The starting design is a 67-residue minibinder with three helices and a surface rich in acidic side chains. It has no well-defined seat on its target, a four helix bundle protein from the candidate division Zixibacteria. Every structure and binding effect described here is predicted by computation, not measured.

Target sequence, possibly one domain of the protein: MNNEEKFGFEKLRVYQDSLSFSKQAYKLTKSFPKDELFSITSQLRRAALSICLNIAEGSSLTKTEFKNFLRRSRGSVYECVPILSLAFDNRYISENQFAELSNSCLKLAKSISALINSIK

Starting binder sequence: MDEEEEELIEFVEDAIELFSSVEVALEFLKSLMREYGFDVDEFDFDEDGDDKAELVRKAIEFIRRQR

A model of the two together, with the target as the first chain:
Amino acid sequence: MNNEEKFGFEKLRVYQDSLSFSKQAYKLTKSFPKDELFSITSQLRRAALSICLNIAEGSSLTKTEFKNFLRRSRGSVYECVPILSLAFDNRYISENQFAELSNSCLKLAKSISALINSIK
Amino acid sequence: MDEEEEELIEFVEDAIELFSSVEVALEFLKSLMREYGFDVDEFDFDEDGDDKAELVRKAIEFIRRQR
Repeated sequence: MNNEEKFGFEKLRVYQDSLSFSKQAYKLTKSFPKDELFSITSQLRRAALSICLNIAEGSSLTKTEFKNFLRRSRGSVYECVPILSLAFDNRYISENQFAELSNSCLKLAKSISALINSIK
Repeated sequence: MDEEEEELIEFVEDAIELFSSVEVALEFLKSLMREYGFDVDEFDFDEDGDDKAELVRKAIEFIRRQR
């Protein structure tokens, strides 16, 4: 199928919010200790990216497949929470940063769930 | 802008391997670069002959050439 219009996923609020969250996660992890937190940095970045990537990839497929990809996306949101908690416990992020990003995760999960429910 | 440029490059390097297809990866990459203010119409990529590794390389080259 050609791309006569701009990509459909770019118009979705949940995609825009998930991309913004991913950019925040990248910015946040640049301050993490490189040697000591190499696994935590990569894990958070990968989980965050998977949120928007699954929305984007699924949006071009059938309704059934899109719902499956949205469920994967939501799973990635849930994965971010314990990683953020670990980063906070190790003092790599502040209480305010943890609260802000955790709240973003909650909002994303709710938005993804609402989108799943809207697809018949 | 140099700090955002390096952030974008790291984003590109990490993200593209996660996609299952080069076609969707290309679409995502254009969306990402557009979000950072790039004119993606000038981005040259051969969907038929290039894989995801080449996509990453060409994207980084394109990003670094913007002035």

Each design mutates the current lead, initially this starting sequence, and is compared with it. Mutated positions always belong to the binder.

The first design changes E to F at position 10 and S to A at position 31. Predicted verdict: a roughly equivalent binder. It does take up a definite position, with F10 against target Y26 and R45 and A31 against target F9 and E10. These contacts bring no clear advantage, so the lead stays.

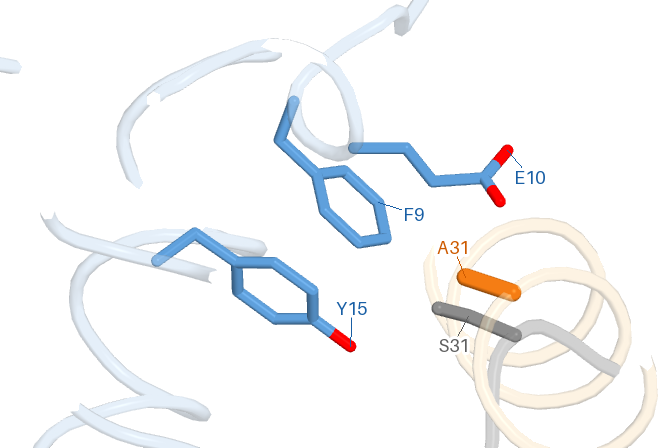
S to A at position 31 with target F9, E10 and Y15; in the close-ups, the old side chain is gray, the new one orange and the target's residues blue. These views use one predicted model apiece and draw its polar contacts as dashes; only those that persist from model to model count as bonds in the text.

After E to Y at position 10, predicted affinity is essentially unchanged. Trading this acid in the first helix for an aromatic ring leaves the binder's placement as uncertain as before.

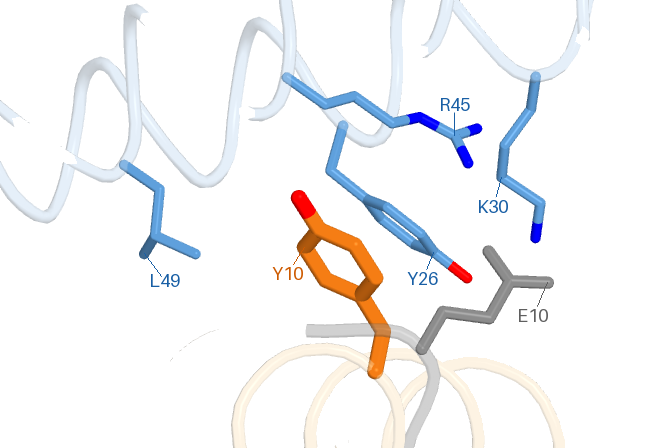
E to Y at position 10, with target Y26, K30, R45 and L49.

Versus the current lead, the design with A to L at position 15 and Y to E at position 36 is probably the weaker binder. It adds bulk to the first helix and charge to the second, but offers no reliable contacts to explain the loss.

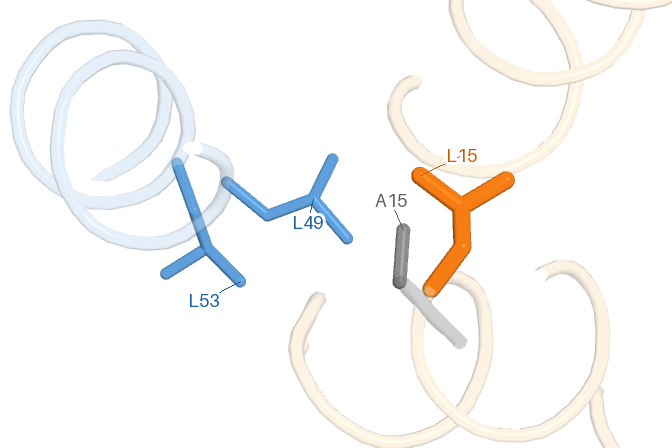
A to L at position 15, with target L49 and L53.

The next design combines E to Y at position 7, D to E at position 14, L to M at position 18 and E to D at position 27. It is predicted to impair binding. Only the first mutation greatly changes side-chain chemistry, but with the binding mode unresolved, none can be singled out.

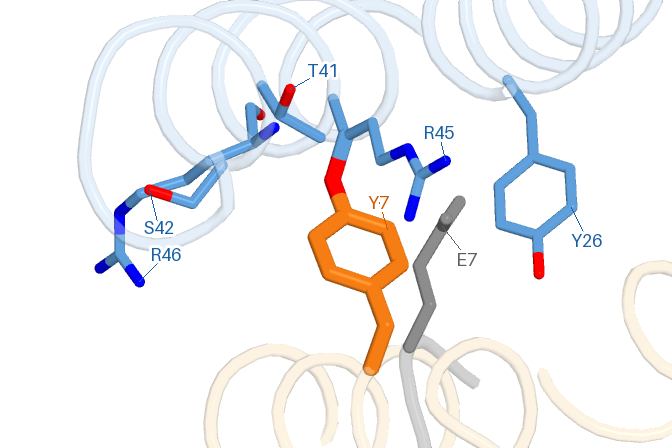
E to Y at position 7, with the old binder laid onto the new pose and target Y26, T41, S42, R45 and R46 drawn.

Where E to K at position 10 is paired with Y to L at position 36, modelled affinity slips. One mutation reverses a charge and the other removes a ring. The binder still finds no settled position, so the cause is unclear.

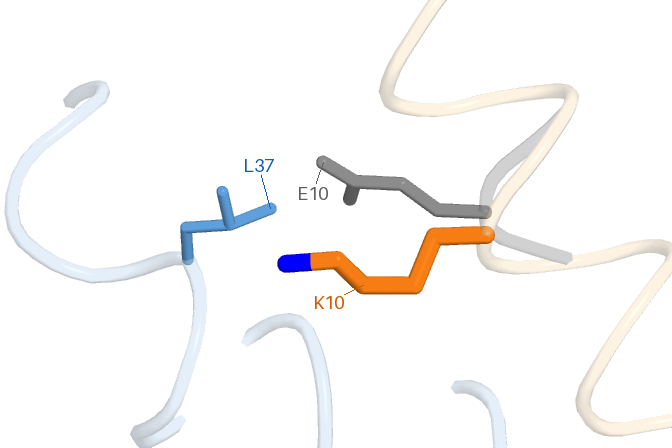
E to K at position 10, with the old binder laid onto the new pose and target L37 drawn.

With E to D at position 27 and S to V at position 31, affinity will probably decrease. The second helix gets a shorter acid and a branched hydrophobic group in place of a hydroxyl, without gaining a dependable interface.

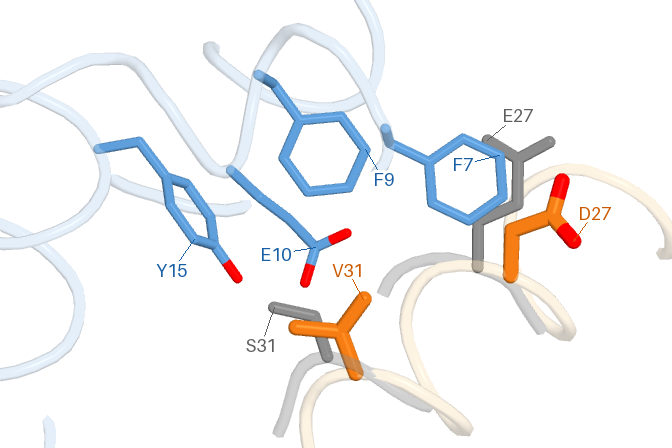
S to V at position 31 and E to D at position 27, with target F7, F9, E10 and Y15.

Next comes K to I at position 30. Predicted verdict: about equivalent. Replacing a positive charge on the second helix with hydrocarbon does nothing to fix the binder in place.

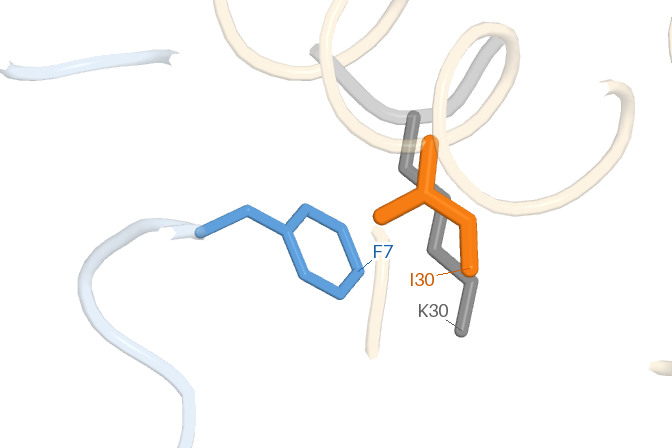
K to I at position 30, with target F7.

After S to F at position 31, computed affinity is reduced. No trustworthy contacts show why, but this mutation stands alone. Since alanine here accompanies a neutral result and valine a loss, the position may prefer a small side chain.

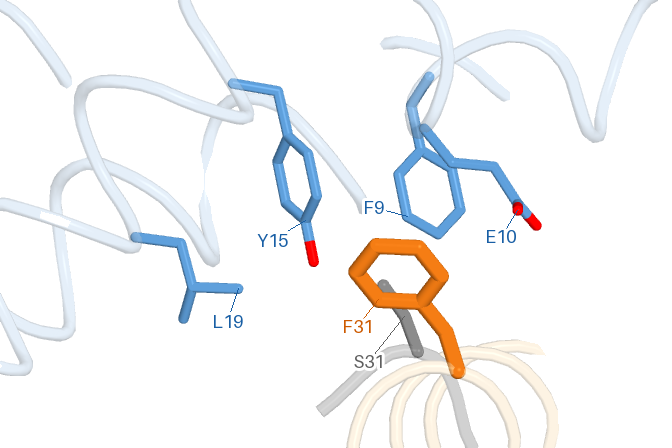
S to F at position 31, with target F9, E10, Y15 and L19.

Versus the current lead, the design with E to Y at position 35 is probably about as good a binder. An aromatic ring in place of this second-helix acid leaves docking unresolved, and the starting sequence remains the lead.

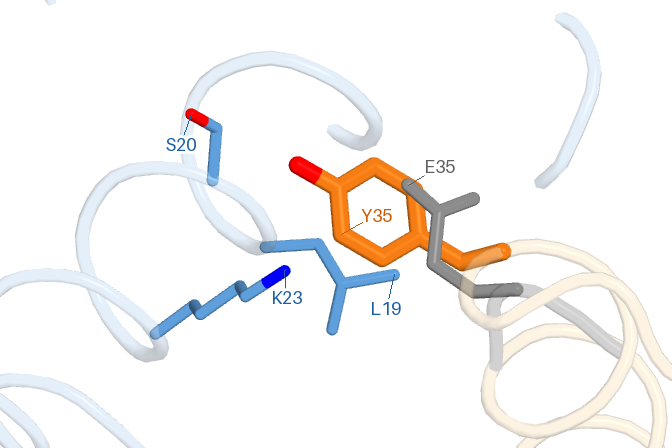
E to Y at position 35, with target L19, S20 and K23.

Now take F to H at position 11 with E to L at position 35, a pair predicted to improve binding greatly. The previously unplaced binder settles onto the target. H11 hydrogen-bonds to target S22 and rests against S22 and Y26, while L35 meets target L19 and K23.

Histidine offers a polar group that phenylalanine lacks, and leucine plausibly suits both a neighboring leucine and the hydrocarbon stem of a lysine. Their shares of the gain cannot be separated. Both carry forward in the new lead.

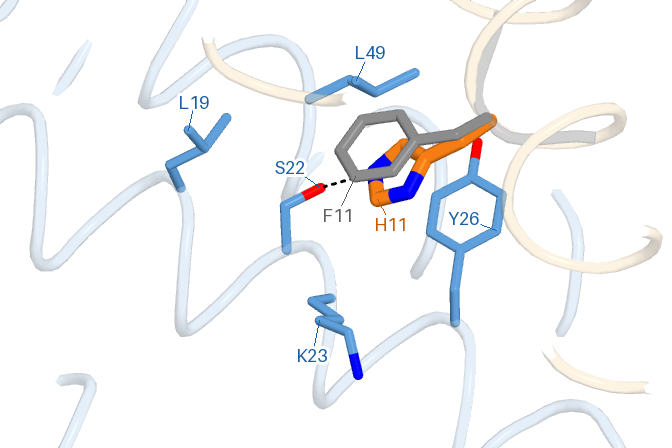
F to H at position 11, with target L19, S22, K23, Y26 and L49.

Where E to N at position 6 joins E to A at position 7, predicted affinity falls. Binder E6 forms a salt bridge with target K30, which the neutral N6 only grazes. E7 lies along target Y26 and K27, whereas the short A7 contacts K30 instead. Binder F19 gains contact with target E57, but F28 loses target L53. Removing acids beside target lysines is a plausible cost, and the lead is retained.

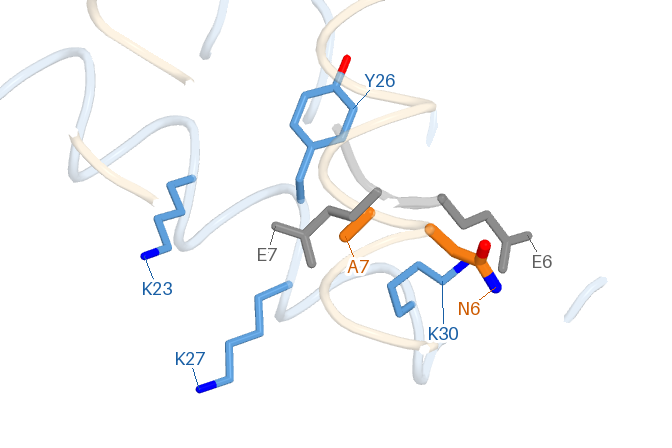
E to A at position 7 and E to N at position 6, with target K23, Y26, K27 and K30.

With A to L at position 15 and L to W at position 35, affinity will probably decrease sharply. In the lead, A15 just brushes target L49 and L53, and L35 fits against target L19 and K23. With both enlarged, the defined binding mode disappears. Crowding at either site could be responsible, and this is the second unfavorable design containing L15.

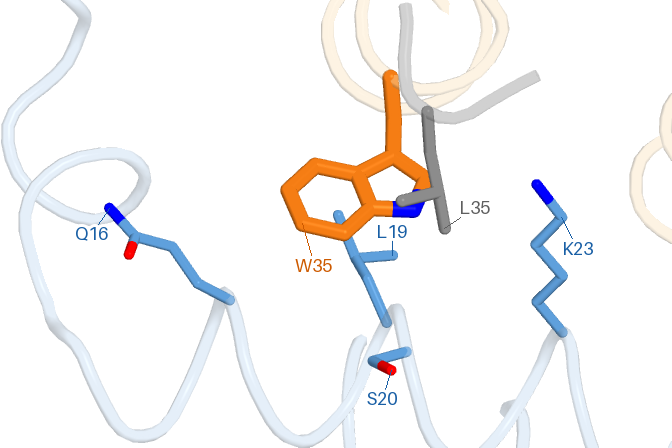
L to W at position 35, with target Q16, L19, S20 and K23.

The following design changes L to R at position 35 and Y to F at position 36. Predicted verdict: a severely impaired binder. The lead's L35 touches target L19 and K23, and its Y36 also touches K23, but the mutant has no reliable placement. Arginine would put a positive charge beside that lysine, a likelier problem than the lost hydroxyl, though neither is tested alone.

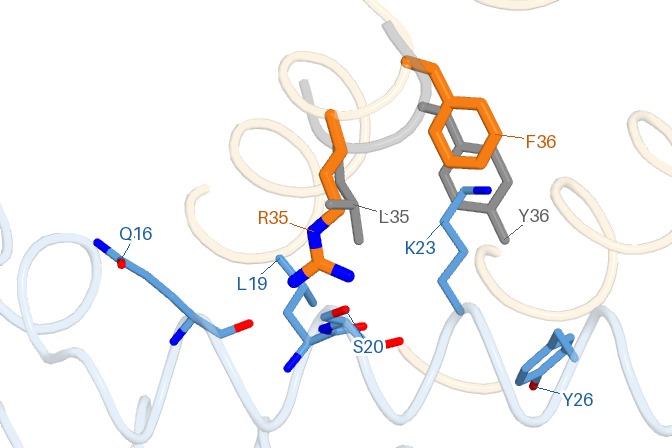
L to R at position 35 and Y to F at position 36, with the variant laid onto the earlier design's pose and target Q16, L19, S20, K23 and Y26 drawn.

After F to L at position 19, predicted affinity is greatly improved. This residue sits in the loop between the binder's first two helices and contacts target L53 both before and after. Elsewhere, binder S31 gains contact with target E10. The smaller side chain may let the second helix seat more closely, although the contacts explain little of so large a gain. The credit belongs to this single mutation, and the design becomes the lead.

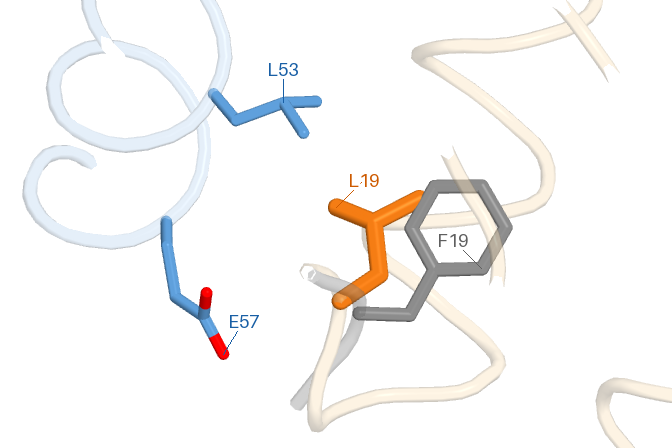
F to L at position 19, with target L53 and E57.

Versus the current lead, the design with H to M at position 11 and R to S at position 67 is probably the stronger binder. M11 gives up histidine's hydrogen bond to target S22 but keeps its contacts with S22, K23 and Y26. Binder E10 gains target Y26, while F28 loses target L49. Position 67, at the chain's end, has no lasting contact in either form.

The hydrogen bond is evidently dispensable, and flexible methionine may fit this spot better than a ring. Both mutations enter the lead.

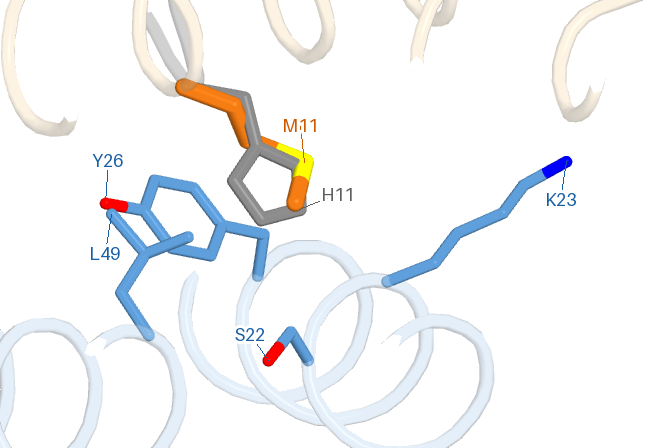
H to M at position 11, with target S22, K23, Y26 and L49.

Consider M to R at position 11, E to S at position 17, E to D at position 23 and F to L at position 28. Together they are predicted to impair binding severely, and the binder loses its defined seat. In the lead, M11 lies against target S22, K23 and Y26, E23 touches target F7, and F28 spans target Y15, L19, C52 and L53. E17 makes no consistent contact. A positive charge near target K23 and a smaller group on that hydrophobic patch are both plausible causes.

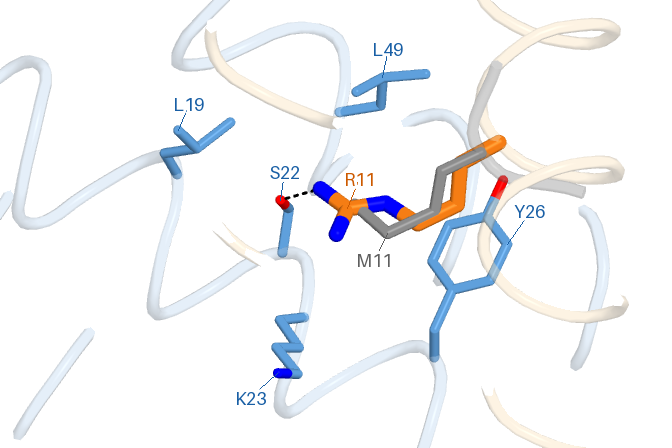
M to R at position 11, with target L19, S22, K23, Y26 and L49.

Where E to Y at position 6 comes with Y to L at position 36, modelled affinity drops steeply. The salt bridge from E6 to target K30 is gone, and Y6 finds no stable partner. L36 still touches target K23, but binder L35 loses that contact and binder E10 loses target Y26. New contacts from M11 and A15 to target L49 do not compensate. Both mutations echo earlier losses involving removal of E6 or introduction of L36, so either may matter.

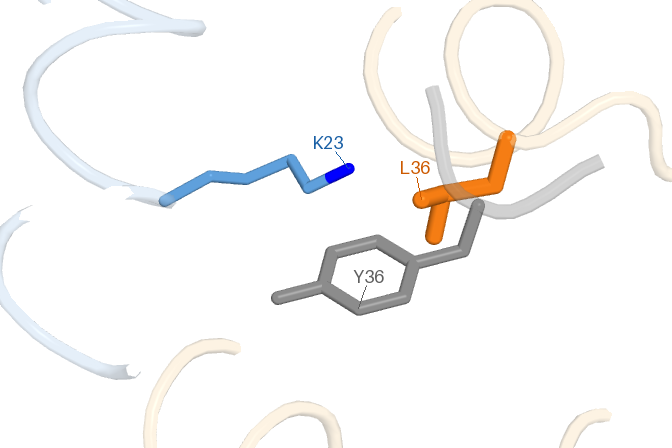
Y to L at position 36, with target K23.

With E to V at position 7, L to E at position 18, Y to F at position 36 and R to K at position 65, affinity will probably increase. Position 7 shifts from target Y26 and K27 to K27 and K30, where valine can lie along the lysine stems. Binder E4 gains a salt bridge with target K27. E18 keeps leucine's contact with target L53, F36 keeps tyrosine's with target K23, and position 65 in the third helix has no steady partner before or after.

No mutation is isolated, and all four carry forward. Still, the result suggests that position 7 need not be acidic and that R35 was the problem in the earlier design containing F36.

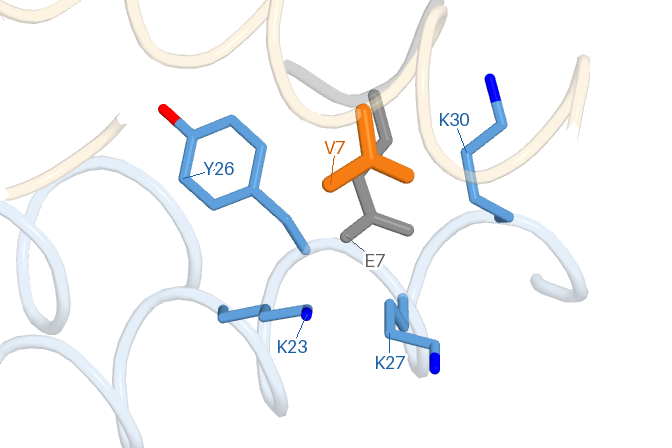
E to V at position 7, with target K23, Y26, K27 and K30.

This last lead is the best design overall, with a confidently modelled interface and far stronger predicted binding than the start. It differs from the starting sequence at V7, M11, E18, L19, L35, F36, K65 and S67.

Final binder sequence: MDEEEEVLIEMVEDAIEELSSVEVALEFLKSLMRLFGFDVDEFDFDEDGDDKAELVRKAIEFIRKQS

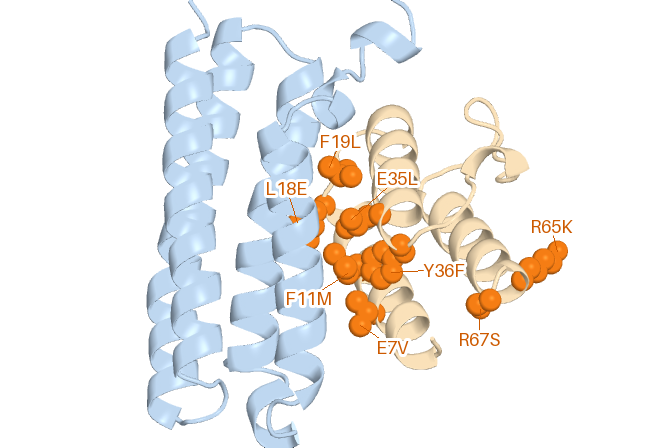
The whole final complex, with the target pale blue, the binder pale orange and the side chains that differ from the start as orange spheres.

For this target, the predictions favor hydrophobic contacts bordered by complementary charges, supplied by the binder's first two helices and their connecting loop. Binder F28 covers target Y15, L19, C52 and L53, with A15 and L19 also meeting L53. Binder L32 and L35 contact target L19, M11 lies against target S22, K23 and Y26, and V24 touches target F7 and A56. The favored choices are methionine at 11, leucine at 19 and 35, aromatic rings at 28 and 36, and small residues at 15 and 31. Of the mutations kept, only leucine at 19 is tested alone.

Around these contacts, binder E4 pairs with target K23 and K27, E6 with K30, and E10 with K30 and R45, while binder R34 pairs with target E10. Binder D14, S20 and S31 hydrogen-bond to target Y26, E57 and Y15, respectively. The predictions favor keeping this polar border, particularly the acid at 6. Though mostly from combined mutations, they argue against arginine at 11 or 35 beside target K23, leucine at 36, and added bulk at 15, 31 or 35.